# Shaping a minibinder for an Ldh family oxidoreductase

The target is an Ldh family oxidoreductase from the FCB group of bacteria, possibly just one domain of it. The binder has 66 residues.

Target sequence: MYSLCNVKMNAQTSNWRVSSISDVRINHESLRKFVANIFVKAGLAPDEANIEAEVLVWANLRGIDSHGVLRIPSYLDSIDTGLMNTRPDIKTIKETPAVLFVDADRAMGPVVTTEVMNRVTEKAKSVGIGWGLLRENTHQGAMGYYS

Starting binder: MRRRRDDDDDAEVRLRRIRDSALAILEEAASDLAKDSPDGVVLYEAFLRAIRARANGSGRFPFRVD

Predicted starting complex, target first:
Amino acid sequence: MYSLCNVKMNAQTSNWRVSSISDVRINHESLRKFVANIFVKAGLAPDEANIEAEVLVWANLRGIDSHGVLRIPSYLDSIDTGLMNTRPDIKTIKETPAVLFVDADRAMGPVVTTEVMNRVTEKAKSVGIGWGLLRENTHQGAMGYYS
Amino acid sequence: MRRRRDDDDDAEVRLRRIRDSALAILEEAASDLAKDSPDGVVLYEAFLRAIRARANGSGRFPFRVD
Repeated sequence: MYSLCNVKMNAQTSNWRVSSISDVRINHESLRKFVANIFVKAGLAPDEANIEAEVLVWANLRGIDSHGVLRIPSYLDSIDTGLMNTRPDIKTIKETPAVLFVDADRAMGPVVTTEVMNRVTEKAKSVGIGWGLLRENTHQGAMGYYS
Repeated sequence: MRRRRDDDDDAEVRLRRIRDSALAILEEAASDLAKDSPDGVVLYEAFLRAIRARANGSGRFPFRVD
């Protein structure tokens, strides 16, 4: 199943030489599309895959390459092993006017963190402060994205 | 940096697994993009290089994002 024949444009005639491509420039829109498609194939809903792609590509655009698309192979491994859950049953454990405490059920971190931050922001508008707590979360990407 | 399950030999097993499952999905996504763009091939090669570099401890990212 790990055949390059499905990418046949260059697979057989390309000299798949490491180091032939070192500072290739890639358009962020093309990269985001590629990354979102990867996560759809891995089991995320399209809108959730777009969130994942946005967070990872944002890190690359900010020069934070350690938290960008290089993470994708390990995220795919985590999905395959069940450490990250593409179909979570997310539950609110506790909610008050100021507090939101959620069990993420190992959801993709960027997806659930975006949702919680949106809800916490509404609480801050309403009562002057909001606290968001996540349990059973996974890697969230570059945390600067959510600020 | 790495504090927990990253302290054991599982890192090598995980890197091997990453290559197996990631290659299948990466090939498919790259094939989809390659229908309309040379970027599909470029991105596939870049990710394979990044996976190999990670396994060898070299962390250089092989492309720039515009």

The site includes a target strand (R25 to N27) and a helical face bearing F34, I38, K41, L70, P73, L76 and D80. The binder lays two helices on that face and pairs its C-terminal strand with the target's.

Every structure and outcome here is a computed prediction, with no assay behind it. Each variant is compared with the reference, the best design so far.

## 1. A29->Y/V42->R

Problem: Binder A29, in helix 1, packs against target F34, I38 and K41. Binder V42, in helix 2, grazes target V24 and I26. What do larger side chains do?

Solution: Predicted affinity is higher, and this becomes the reference. The pose shifts: Y29 lies against target K41, A42, L76 and D80 and hydrogen-bonds to D80, while R42 hydrogen-bonds to the backbone of target R25. Either new anchor could explain the gain.

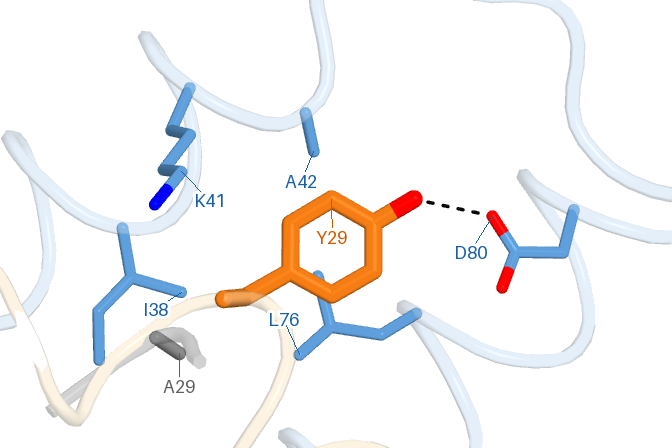
A29->Y near target I38, K41, A42, L76 and D80, with the old binder overlaid on the new pose (old side chain gray, new orange, target blue). Each close-up shows one of several predicted models, with close polar atoms joined by dashes; some don't hold up in repeat predictions, and the text doesn't count them.

## 2. D66->V

Problem: Binder D66, ending the strand, makes a salt bridge with target R25 and backbone hydrogen bonds with target I26 and H28. How does valine compare?

Solution: The mutation raises predicted affinity and is kept. V66 retains the backbone bonds and packs against R25. Valine's β-branched shape favors strands, which probably helps offset the lost salt bridge.

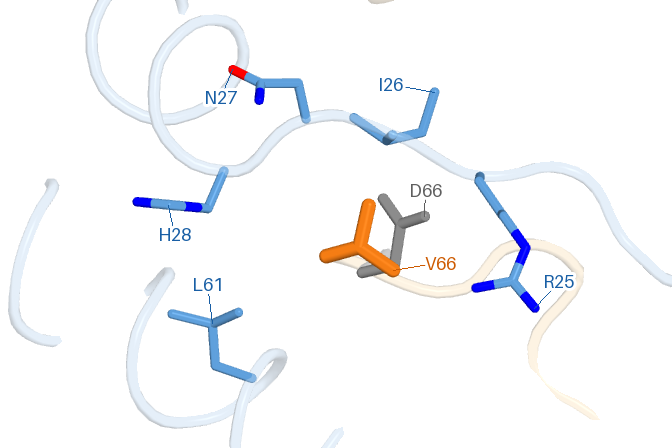
D66->V beside target R25, I26, N27 and H28.

## 3. I18->Q

Problem: Binder I18, in helix 1, has no steady target contact in the reference. Does a polar replacement matter?

Solution: Predicted affinity is about the same, so the reference stays. Q18 also makes no lasting contact, which likely explains the tolerance.

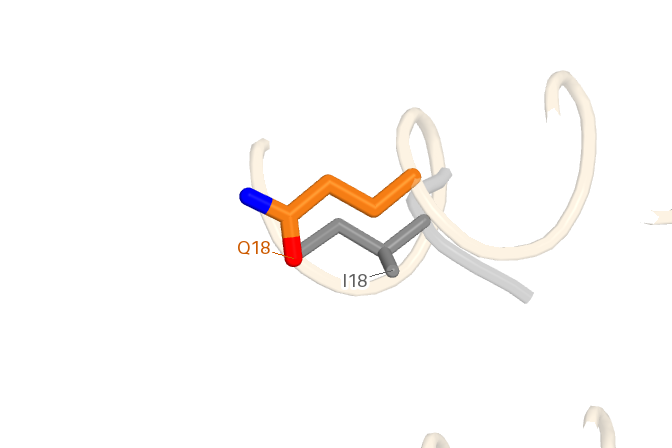
I18->Q, with no target residue near enough to draw.

## 4. Y29->A/F61->S

Problem: Binder Y29 contacts target K41, A42, L76 and D80, and binder loop residue F61 rests on target D65 and L70. What happens with small side chains?

Solution: Predicted affinity is far lower, and no reliable pose emerges. Two separate patches lose an aromatic ring, and either loss may be responsible.

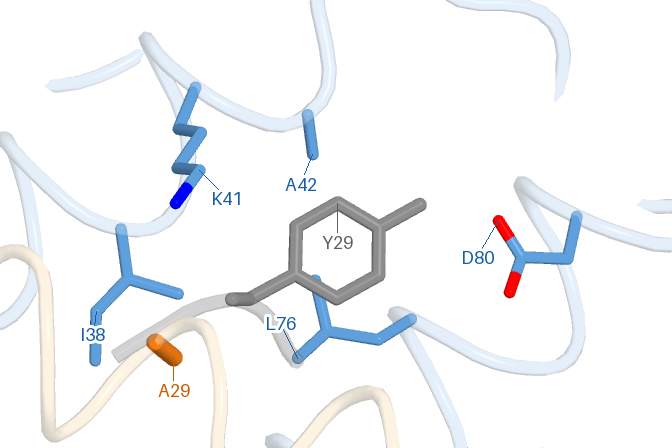
Y29->A overlaid on the earlier pose, near target K41, A42, L76 and D80.

## 5. I25->K/I51->E

Problem: Binder I25, in helix 1, packs on target P73, L76 and D77. Binder I51, in helix 2, brushes target L70 and P73. How do charges fare here?

Solution: They leave predicted affinity far lower. K25 abandons the isoleucine's contacts for a salt bridge with target D80, which binder Y29 no longer touches. E51 stays at the edge of a nonpolar patch. The ion pair seems a poor trade for the lost packing.

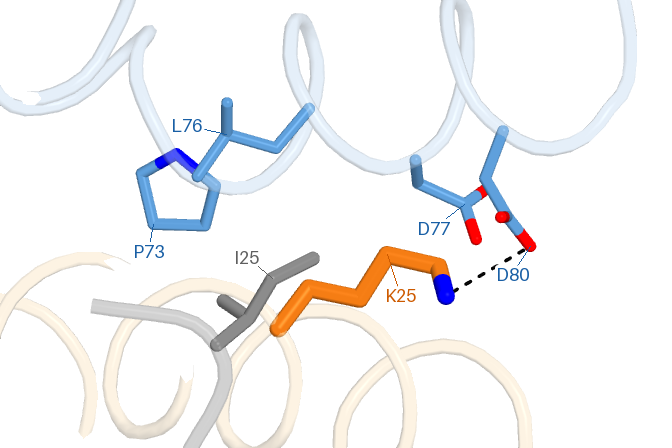
I25->K among target P73, L76, D77 and D80.

## 6. L43->Y/G57->W

Problem: Binder L43, in helix 2, nestles among target I26, S30, L31 and F34. Binder G57, in a loop, has no steady contact. What do aromatics bring?

Solution: Predicted affinity drops sharply. Y43 keeps those neighbors and adds a hydrogen bond to S30, while W57 stays off the target. Crowding at 43 or loss of the flexible glycine is plausible, but the contacts do not settle it.

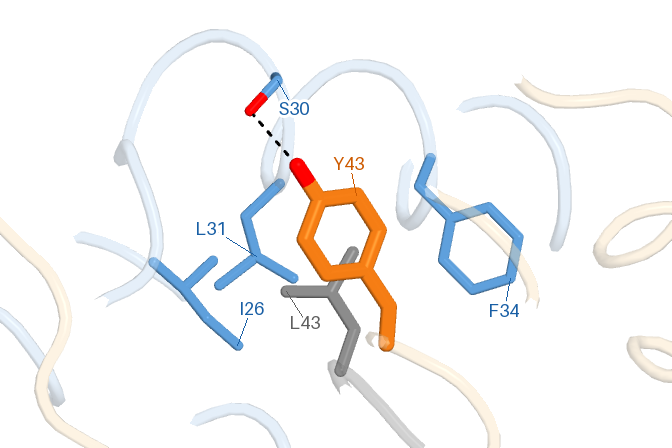
L43->Y among target I26, S30, L31 and F34.

## 7. A50->Y/V66->A

Problem: Binder A50, in helix 2, just reaches target L70, and binder V66 packs on target R25. What if one grows and the other shrinks?

Solution: The result is much lower predicted affinity. Y50 packs on L70, apparently displacing binder F61. A66 loses the R25 contact and the backbone pairing with target I26 and H28. Either disruption could be costly.

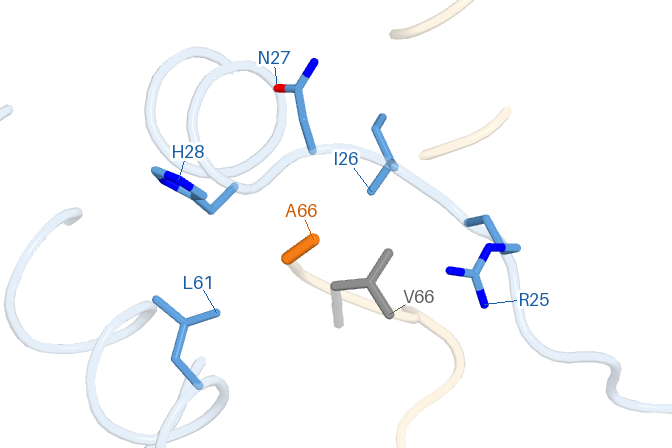
V66->A beside target R25, I26, N27 and H28.

## 8. I25->L/Y29->A

Problem: Binder I25 and Y29, a helical turn apart, share target L76 and separately reach target P73 and D80. How do leucine and alanine serve?

Solution: Predicted affinity is far lower, with no dependable pose. Removing the tyrosine while reshaping its neighbor probably weakens the hold of helix 1.

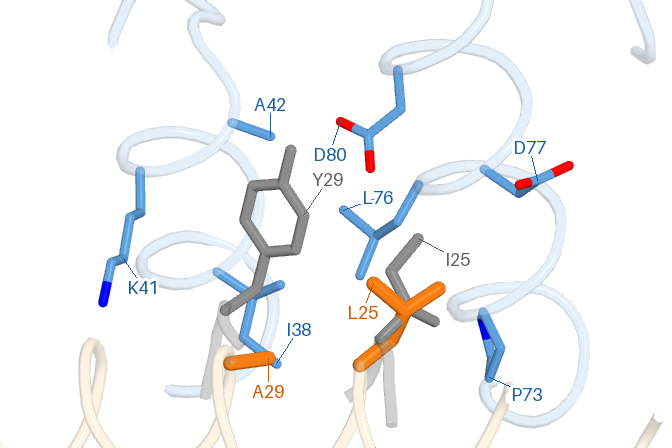
I25->L/Y29->A overlaid on the earlier pose, near target K41, P73, L76 and D80.

## 9. A22->H/I25->L

Problem: Binder A22 and I25 both touch target P73 from helix 1. What follows from histidine and leucine?

Solution: Predicted affinity falls a long way. H22 still meets P73, but L25 keeps only target L76 and D77. Histidine may be too bulky, or leucine's different branching may fit poorly.

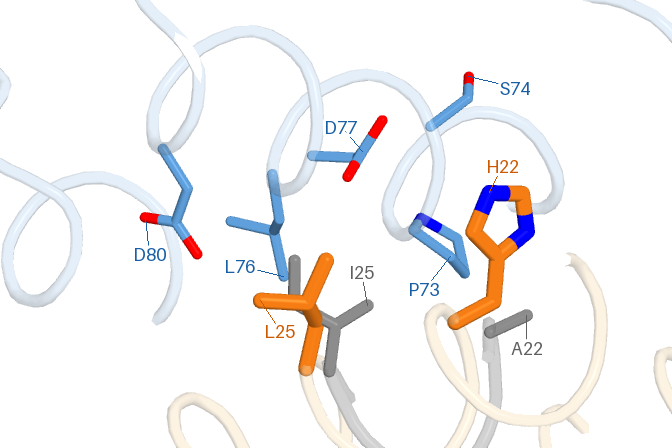
A22->H/I25->L near target P73, L76 and D77.

## 10. S58->I/V66->S

Problem: Binder loop residue S58 has no steady contact, while binder V66 lies against target R25. What does exchanging polar and nonpolar character do?

Solution: This variant has lower predicted affinity. I58 finds no partner, and S66 keeps the backbone bonds but loses the R25 packing. That fits a preference for valine, though I58 may contribute.

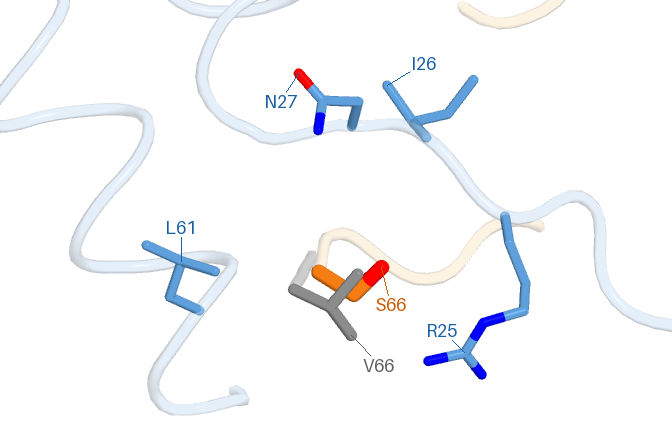
V66->S beside target R25, I26 and N27.

## 11. G40->V

Problem: Binder G40, in helix 2, lightly touches target F34. What does adding a side chain do?

Solution: Predicted affinity is much lower, even though V40 packs on F34 and binder D32 gains a salt bridge with target K41. The contacts do not explain this; perhaps the position needs glycine's small size or backbone freedom.

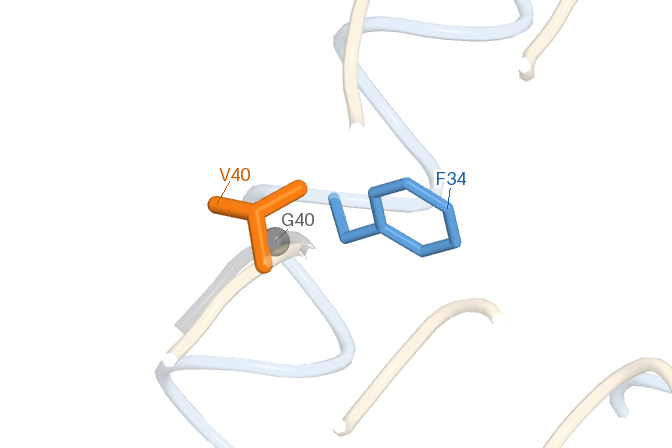
G40->V next to target F34.

## 12. A22->F/F47->H

Problem: Binder A22 touches target P73, and binder F47, in helix 2, packs on target V69, I72 and P73. How do different rings fare?

Solution: Predicted affinity plunges, and no pose is trustworthy. Polar histidine may suit this hydrophobic patch poorly, and phenylalanine may crowd P73.

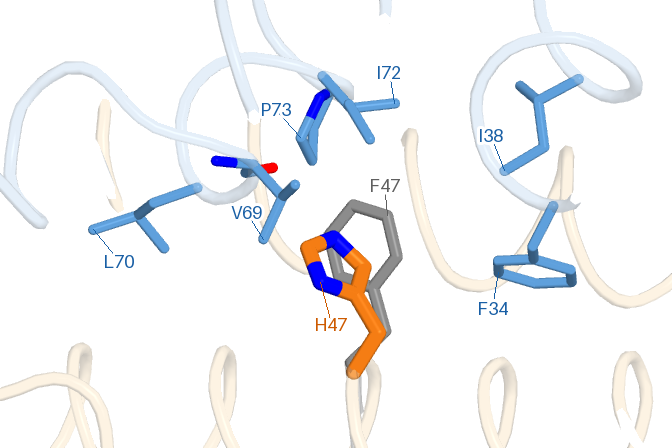
F47->H near target F34, V69, I72 and P73.

## 13. D36->E

Problem: Binder D36, in helix 1, has no steady target contact. Does one extra methylene matter?

Solution: Predicted affinity is far lower, and the pose becomes uncertain. Target contacts offer no explanation. Aspartate might help cap the helix within the binder.

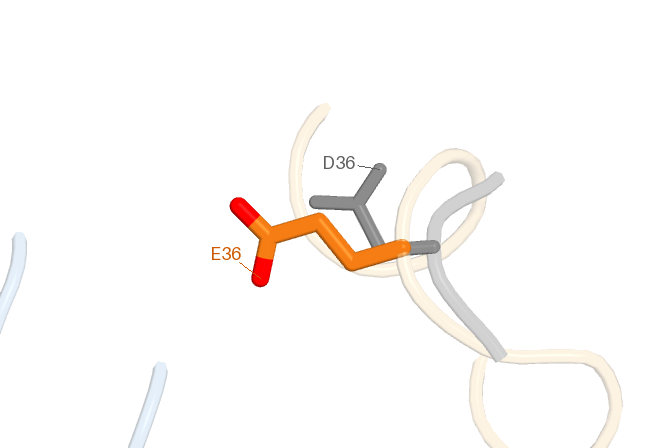
D36->E overlaid on the earlier pose, with no target residue near enough to draw.

## 14. I18->Q/F47->L

Problem: Binder I18 sits off the interface, while binder F47 meets target V69, I72 and P73. What do glutamine and leucine do together?

Solution: Predicted affinity is higher, making this the reference. L47 packs on target F34, V69 and I72, and binder I51 now packs on P73. Q18 remains off the target and was neutral alone, so leucine likely deserves the credit, perhaps by letting helix 2 settle more snugly.

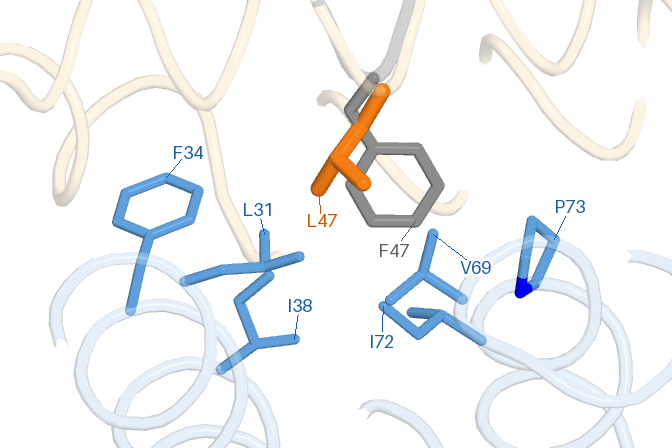
F47->L among target F34, V69, I72 and P73.

## 15. Y29->A/F61->N

Problem: Binder Y29 still reaches target L76 and D80, and binder F61 covers target D65 and L70. How does this reference respond to alanine and asparagine?

Solution: Predicted affinity is far lower, without a credible pose. All three variants with Y29->A behave this way, implicating the tyrosine, although each carries a second mutation.

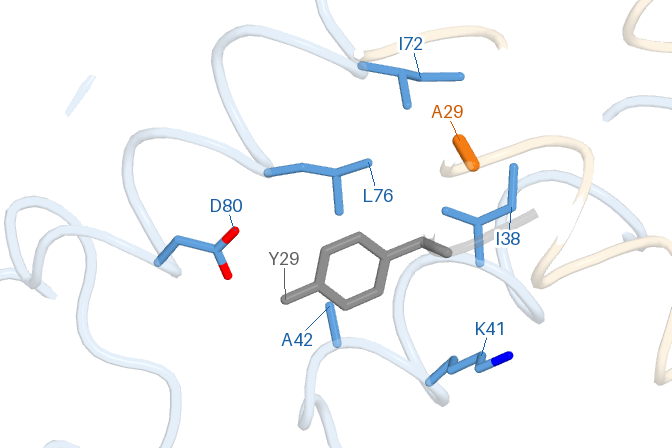
Y29->A overlaid on the earlier pose, near target K41, A42, L76 and D80.

## 16. R49->E

Problem: Binder R49, in helix 2, has no steady target contact. What does reversing its charge do?

Solution: Predicted affinity hardly moves, and the reference is retained. E49 also lacks a partner, so charge here seems unimportant.

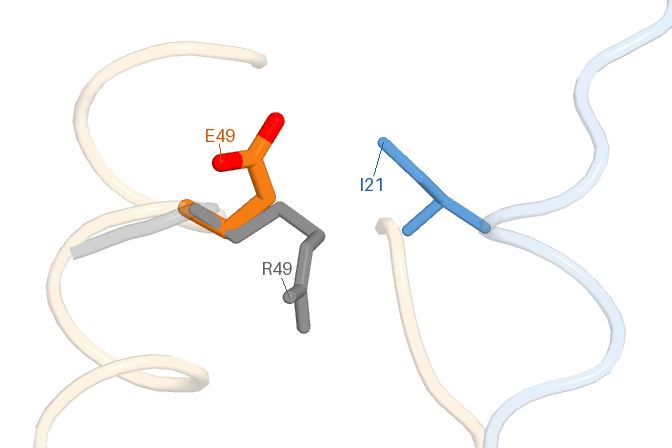
R49->E near target I21, with the old binder overlaid on the new pose.

## 17. R49->Y/P62->R

Problem: Binder R49 is off the interface, and binder loop residue P62 skims target I21 and V24. How do tyrosine and arginine compare?

Solution: Predicted affinity is lower. Y49 makes no steady contact. R62 gains a backbone hydrogen bond with V24, but binder V66 loses its packing on target R25. Proline's rigidity may help position the strand, though it is not changed alone.

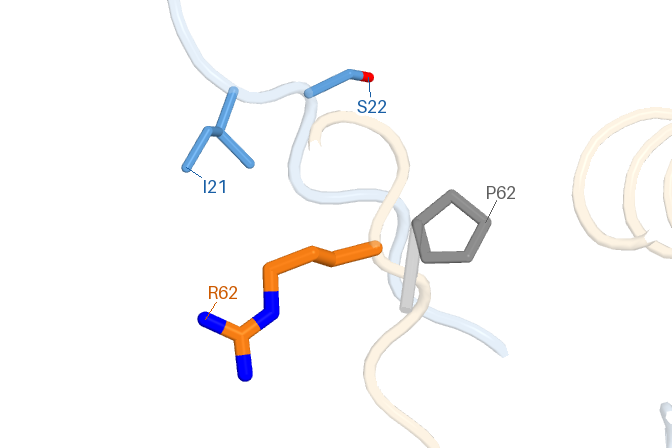
P62->R near target I21 and S22.

## 18. R54->H

Problem: Binder R54, in helix 2, leans on target L70. What changes with histidine?

Solution: Predicted affinity is essentially unchanged, so the reference stands. H54 also packs on L70, suggesting that a ring can stand in for arginine's long stem.

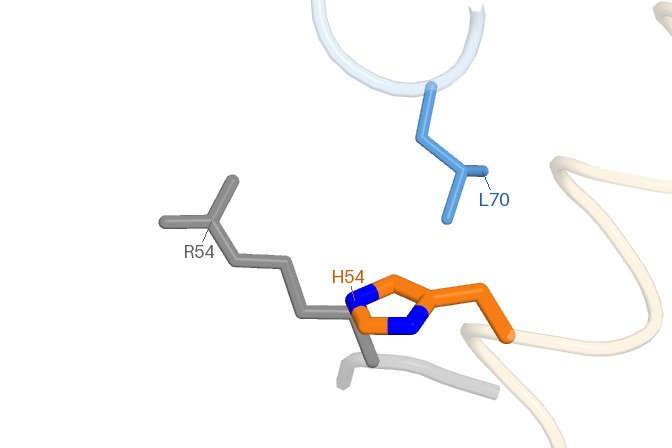
R54->H against target L70.

## The best design

Variant 14 is best overall, carrying I18->Q/A29->Y/V42->R/F47->L/D66->V. Its predicted affinity is far higher than the starting binder's, and its interface is modelled with confidence.

Final binder: MRRRRDDDDDAEVRLRRQRDSALAILEEYASDLAKDSPDGVRLYEALLRAIRARANGSGRFPFRVV

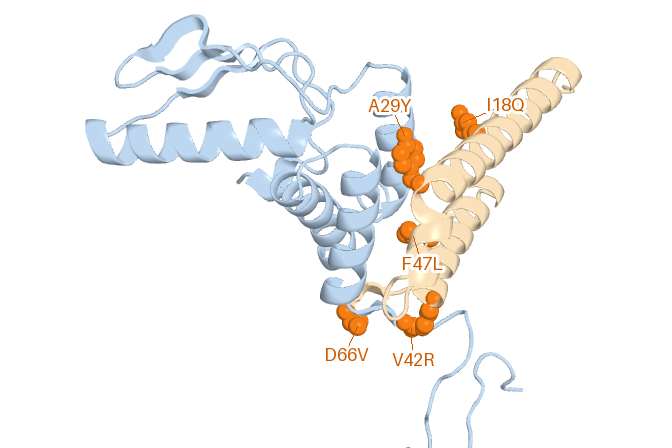
The final complex, with the target pale blue, the binder pale orange and the mutated side chains as orange spheres.

## What this target wants

On binder helix 1, the predictions favor small A22 and branched I25 against target P73, with Y29 spanning target K41 to D80. On helix 2, they favor leucines at 43 and 47 on the hydrophobic surface around target F34, with R42 reaching the target strand's backbone. Binder F61 covers target L70, and V66 supports strand pairing while packing on target R25. Many of these preferences rest on paired mutations and remain tentative.

The predictions argue against charges at binder 25 and 51, added bulk at 22, 40, 43 and 50, and replacing D36 or P62, with only 36 and 40 tested singly. Binder positions 18, 49 and 54 each tolerate a substitution. Overall, snug nonpolar packing and an intact strand pairing are favored over simply adding a salt bridge or hydrogen bond.